The target is the DUF3060 domain-containing protein from Frigoribacterium.

Target sequence: MTRRLSRTLGTLAVLAAALTTTGCTPGDDDATSAPTAPPETVEVTETVYGECVDGVATIVADDLDGPFDLGDCASVSIVGVDGSITLGEVEQLVLEGDRNTVVVADVGRVAFGGNGNTVEHGGDEPEVVDEGDDNTVTPTG

Starting minibinder: SSPYWEVTIEIHRRKRIVREIVLDIRKYPGSTMKTARNEARPYFDYYYYLYVKDDPDYKIYMKVTN

All structures and binding effects here are computed predictions, not experimental measurements.

## Variant 1

Q: Binder E39 has no steady target contact, while Y61 lies against target V60, D62, V79 and G80 and hydrogen-bonds to D62. What does E39L+Y61D do?

A: Predicted binding is far weaker, with no reliable pose. Aspartate probably forfeits the ring's packing and repels target D62, though E39L may contribute.

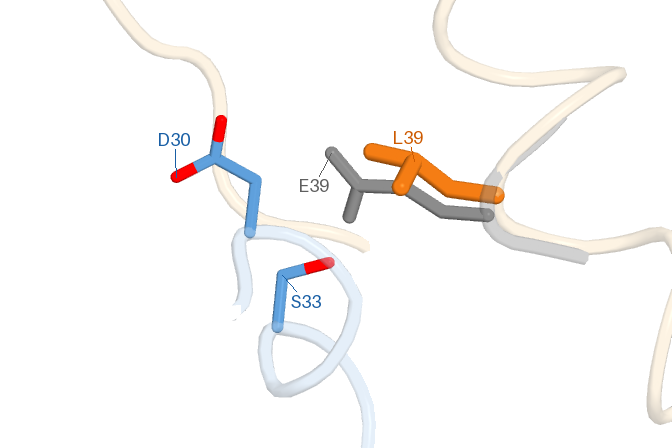
E39L overlaid on the parent's pose near target D30 and S33, with the old side chain gray, the new orange and target residues blue. In every panel, a dashed line is a polar contact in that particular model; the text follows the consensus of the predictions, so the two can differ.

## Variant 2

Q: Binder H12 grazes target Y49 and V60, and K15 rests against target D63. How does H12Y+K15N fare?

A: It comes out far behind in the prediction. The binder shifts, with Y12 against target V60 and N15 against target D63. Losing a positive charge beside an acid may hurt, as may the larger ring.

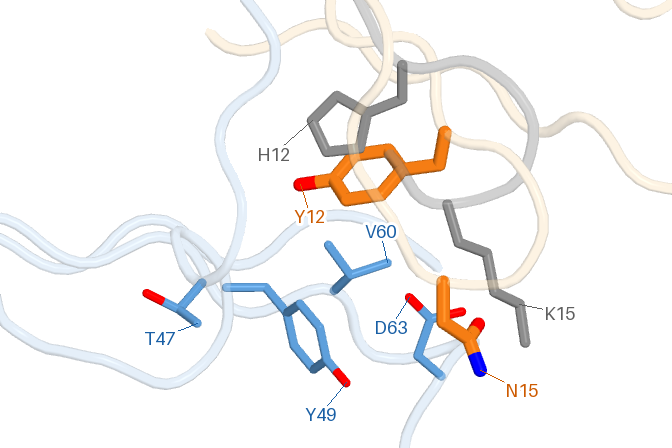
H12Y+K15N with target T47, Y49, V60 and D63.

## Variant 3

Q: Binder E20 brushes target V42, while K63 hydrogen-bonds to target T58 and leans on E96. What follows from E20Y+K63Y?

A: Predicted affinity is much lower, and the binder cannot be placed confidently. Lysine plausibly suits the acidic target E96 better than tyrosine does.

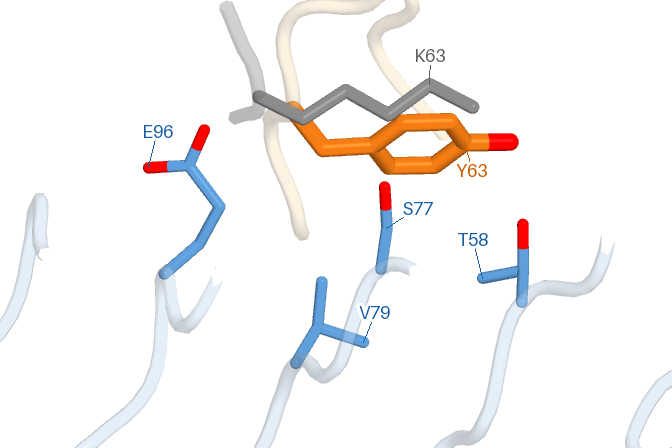
K63Y with target T58, S77, V79 and E96.

## Variant 4

Q: Binder M33 lightly touches target V94, A111 and E131, and Y61 covers target V60 and V79. What about M33R+Y61R?

A: The variant is far inferior by the score and lacks a dependable pose. Both mutations put charge beside valines, which probably prefer nonpolar partners.

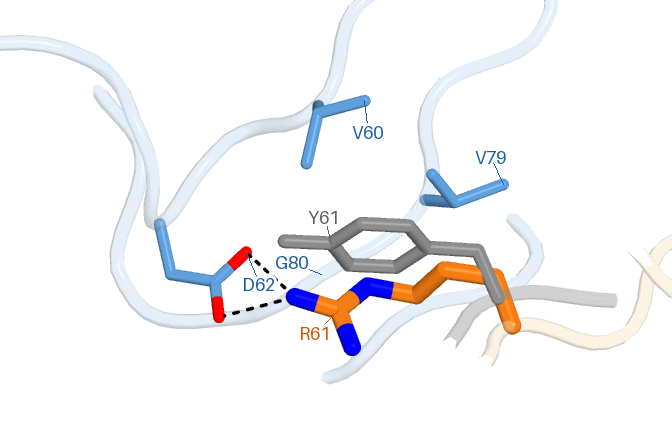
Y61R with target V60, D62, V79 and G80.

## Variant 5

Q: E20R+K63H replaces the binder's glutamate near target V42 and its lysine at target T58 and E96. What happens?

A: It is predicted to bind much more weakly, with its placement uncertain. Histidine, shorter and mostly neutral, may be unable to reproduce lysine's contacts.

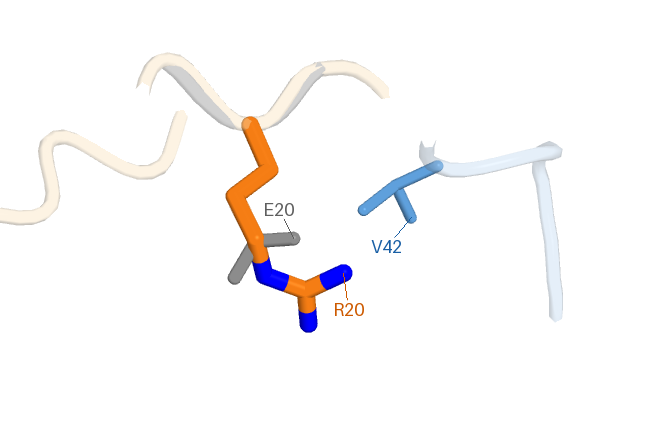
E20R overlaid on the parent's pose beside target V42.

## Variant 6

Q: Binder I17, on the second strand, skims target T45 and T47, while the binder's helical Y49 has no steady contact. How does I17P+Y49R compare?

A: It comes out ahead in the prediction and becomes the parent. In a shifted pose, binder P17 and E10 meet target Y49, and binder K15 forms a salt bridge with target D65. Proline against an aromatic ring may explain the gain, though binder R49, without steady contacts, could complement the target's overall negative charge.

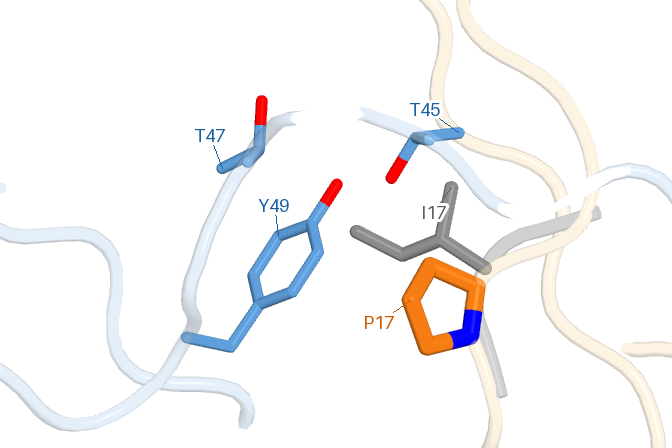
I17P, with the old binder overlaid on the new pose, near target T45, T47 and Y49.

## Variant 7

Q: Binder E20 now touches target T45 and hydrogen-bonds to T47, while binder Y46 has no lasting partner. What does E20M+Y46I bring?

A: Predicted binding is stronger, and both mutations carry forward. The pose moves: binder M20 makes a backbone-to-backbone hydrogen bond with target V42 and lies against V44 and T47. Binder I46 reaches target P35 and binder H12 hydrogen-bonds to target Y49, while K15 loses its salt bridge. Backbone pairing and nonpolar packing may outweigh that loss.

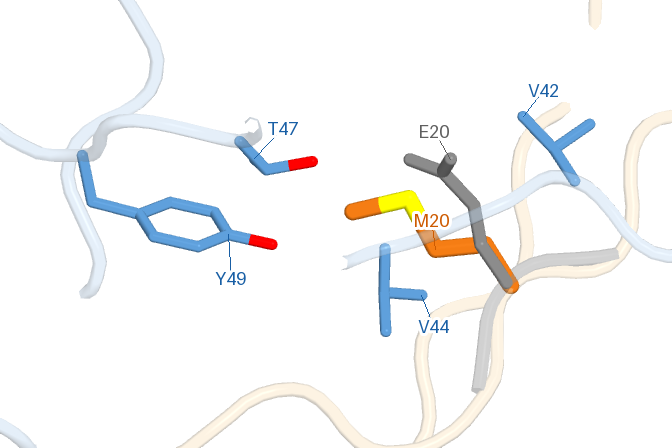
E20M, with the old binder overlaid on the new pose, near target V42, V44, T47 and Y49.

## Variant 8

Q: Binder E10 hydrogen-bonds to target Y49, and binder T32 to target E131. Where does E10F+T32K land?

A: Far behind the parent in the prediction. As the binder shifts, F10 only grazes target T58 and V79, and K32 touches target E131 without a hydrogen bond. Binder H12 also loses its bond to target Y49, and new bonds to target D63 apparently cannot compensate.

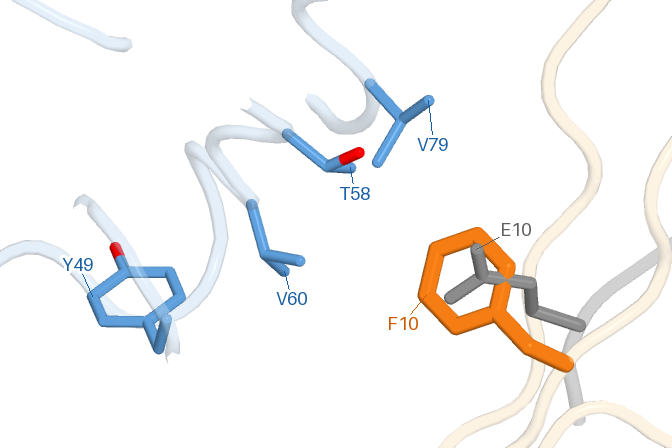
E10F with target Y49, T58, V60 and V79.

## Variant 9

Q: Binder H12 hydrogen-bonds to target Y49, and binder D24 brushes target R4. What is the effect of H12Y+D24Y?

A: Predicted affinity is far lower. Binder Y12 sits against target Y49 and V60 without that bond, and Y24 finds no steady partner. H12Y also appears in variant 2, suggesting that tyrosine fits poorly here, although neither variant isolates it.

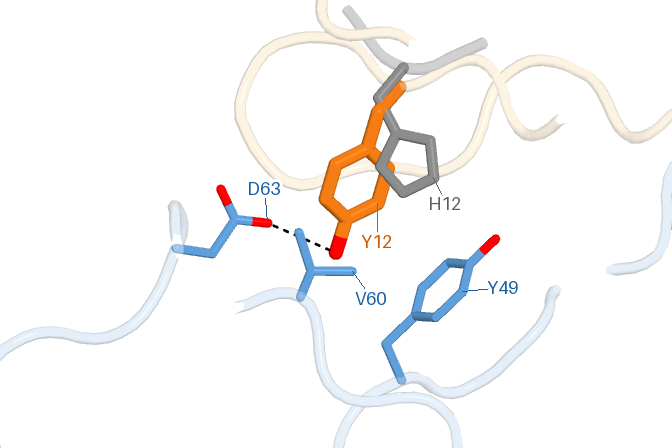
H12Y with target Y49, V60 and D63.

## Variant 10

Q: D24S+K63N alters the binder's aspartate near target R4 and its lysine bonded to target T58. How does it rank?

A: By the score, it is far inferior. Binder S24 has no steady contact, and N63 rests on target V79 instead of T58 and E96. Asparagine probably lacks the necessary reach and charge.

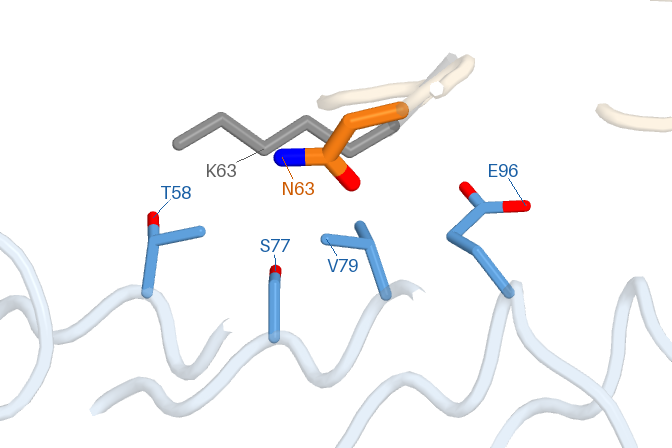
K63N with target T58, S77, V79 and E96.

## Variant 11

Q: Binder Y4 makes no lasting contact, while P17 nestles against target V44 and Y49. What does Y4E+P17W do?

A: Predicted binding is much weaker, and no trustworthy pose emerges. Tryptophan may be too bulky for proline's place, or Y4E may disturb the binder's fold.

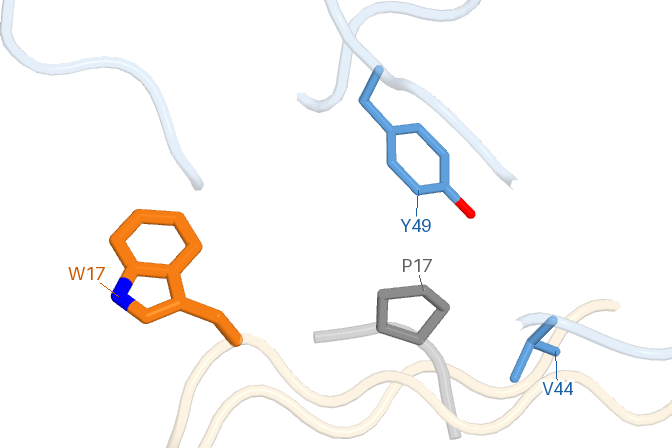
P17W overlaid on the parent's pose near target V44 and Y49.

## Variant 12

Q: Binder M20 engages target V42, V44 and T47, and K63 engages target T58 and E96. What about M20Y+K63H?

A: This pair comes out far behind in the prediction, without a reliable pose. K63H, shared with variant 5, is a likely contributor.

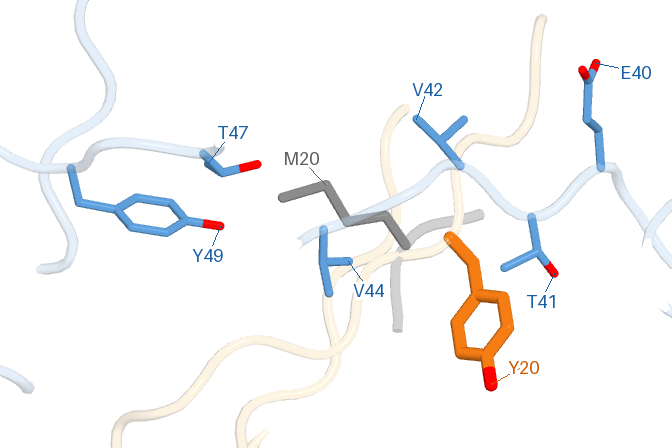
M20Y overlaid on the parent's pose near target V42, V44, T47 and Y49.

## Variant 13

Q: Binder Y28, in a loop, has no steady partner, and I46 touches target P35. How does Y28N+I46Y fare?

A: It is predicted to bind more tightly and becomes the parent. The pose shifts, but neither N28 nor the restored Y46 steadily touches the target, so the contacts do not explain the gain.

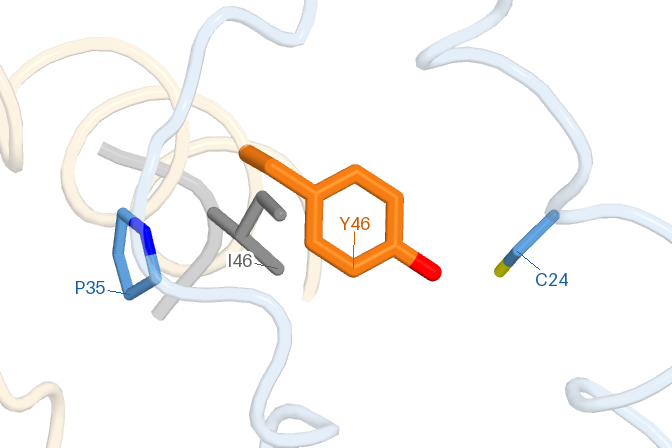
I46Y with target C24 and P35.

## Variant 14

Q: Binder K34 contacts target E131, including through a backbone hydrogen bond, and Y61 spans target V60, D62, V79 and G80. What follows from K34M+Y61S?

A: Predicted affinity is much lower, and the pose is unresolved. Serine probably cannot replace the ring's packing, and methionine removes a positive charge near target E131.

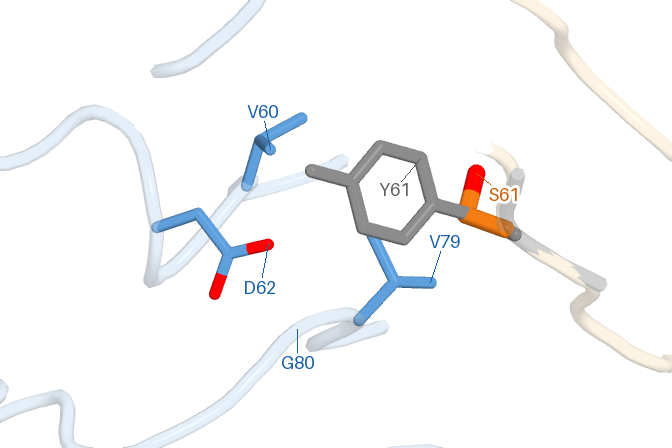
Y61S overlaid on the parent's pose near target V60, D62, V79 and G80.

## Variant 15

Q: Binder E10 leans on and hydrogen-bonds to target Y49, while binder D24 now has no steady contact. What does E10W+D24M change?

A: The result is far inferior by the score. Binder W10 keeps the bond and also reaches target T58 and V79, while M24 stays unengaged. Binder P17 loses target Y49, so the large ring may be displacing the binder.

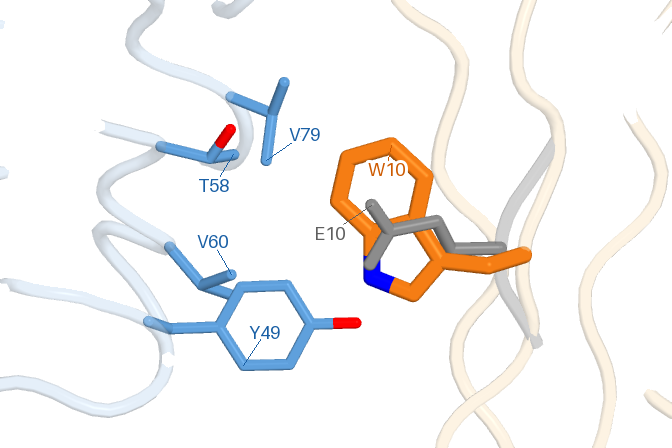
E10W, with the old binder overlaid on the new pose, near target Y49, T58, V60 and V79.

## Variant 16

Q: Binder M20 pairs with the backbone of target V42 and touches target T47, while binder Y47 grazes target P39. How does M20D+Y47L compare?

A: It is predicted to bind far more weakly. Binder D20 hydrogen-bonds to target T47 but loses the backbone pairing, and L47 has no steady contact. Aspartate's short reach or the helix's lost tyrosine could be responsible.

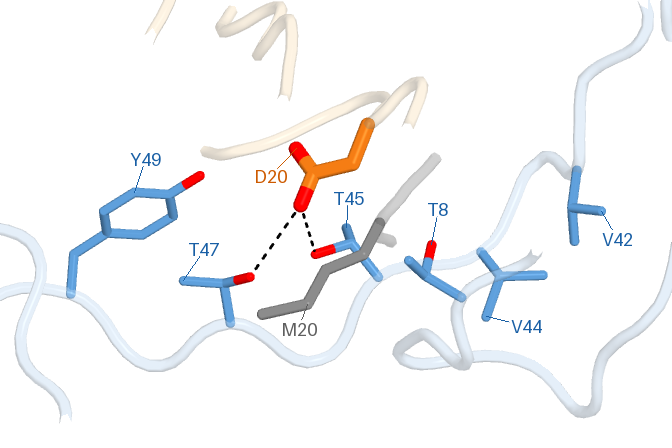
M20D with target V42, V44, T45, T47 and Y49.

## Variant 17

Q: E10I+M20E replaces the binder residues bonded to target Y49 and V42, respectively. What happens?

A: Predicted affinity is about the same, and the parent stays. Binder I10 lies against target Y49, and E20 hydrogen-bonds to target T47 and Y49. In the shifted pose, binder H12 bonds to target D63 instead of Y49, and K15 forms a salt bridge with target D65, perhaps offsetting the lost bonds.

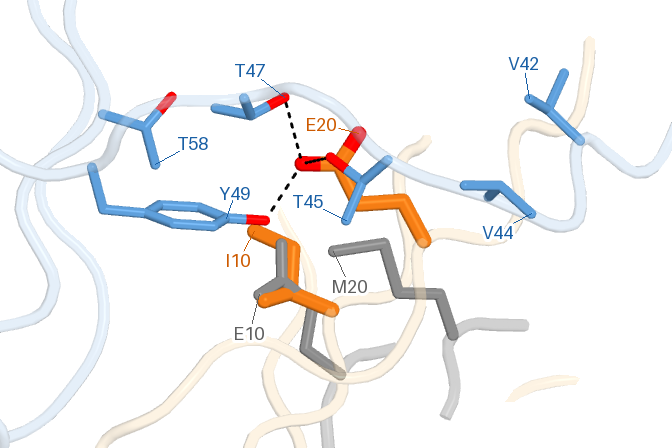
E10I+M20E with target V42, V44, T47, Y49 and T58.

## Variant 18

Q: On the binder's helix, M33 rests against target V94 and Y47 skims target P39. Where does M33V+Y47K land?

A: It falls far behind in the prediction, with no dependable placement. Valine may be too short to reach target V94, though binder Y47 is also lost, as in variant 16.

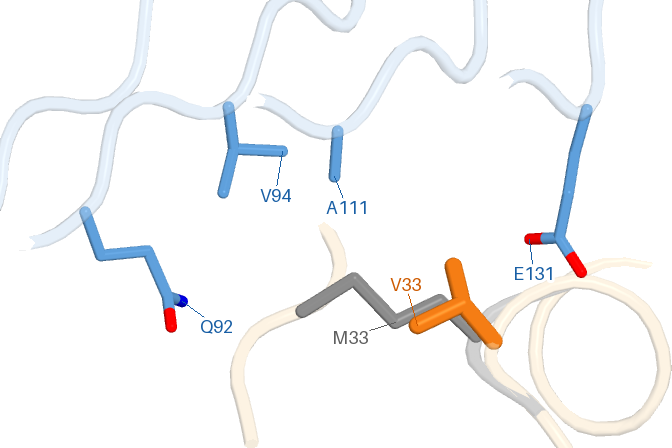
M33V overlaid on the parent's pose near target Q92, V94, A111 and E131.

## What the predictions favor

The best design is variant 13, which carries I17P+E20M+Y28N+Y49R and is far superior to the start by the score.

Final sequence: SSPYWEVTIEIHRRKRPVRMIVLDIRKNPGSTMKTARNEARPYFDYYYRLYVKDDPDYKIYMKVTN

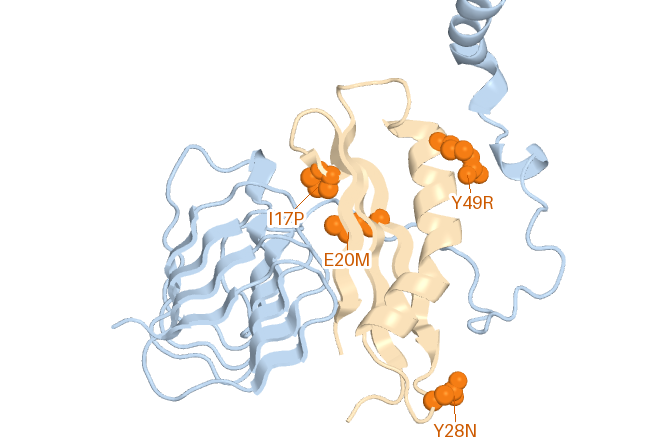
The final complex, with the target pale blue, the binder pale orange and side chains that differ from the start as orange spheres.

Because mutations come in pairs, preferences at single positions are inferences. On the binder's third strand, the predictions favor tyrosine at 61, covering target V60 and V79 while bonding to D62, and a long, positive lysine at 63 for target T58 and E96. Binder T32, K34 and R37 supply hydrogen bonds and salt bridges to the acidic patch of target E96 and E131, while a flexible, nonpolar M33 meets target V94.

Around target Y49, the predictions favor a compact proline at binder position 17, histidine at 12 and glutamate at 10, with methionine at 20 beside target V42 and T47. Isoleucine at 10 with glutamate at 20 does about as well.

They argue against large aromatic replacements at binder positions 10, 12, 17 and 20, and against replacing M33, Y61, K63 or possibly Y47.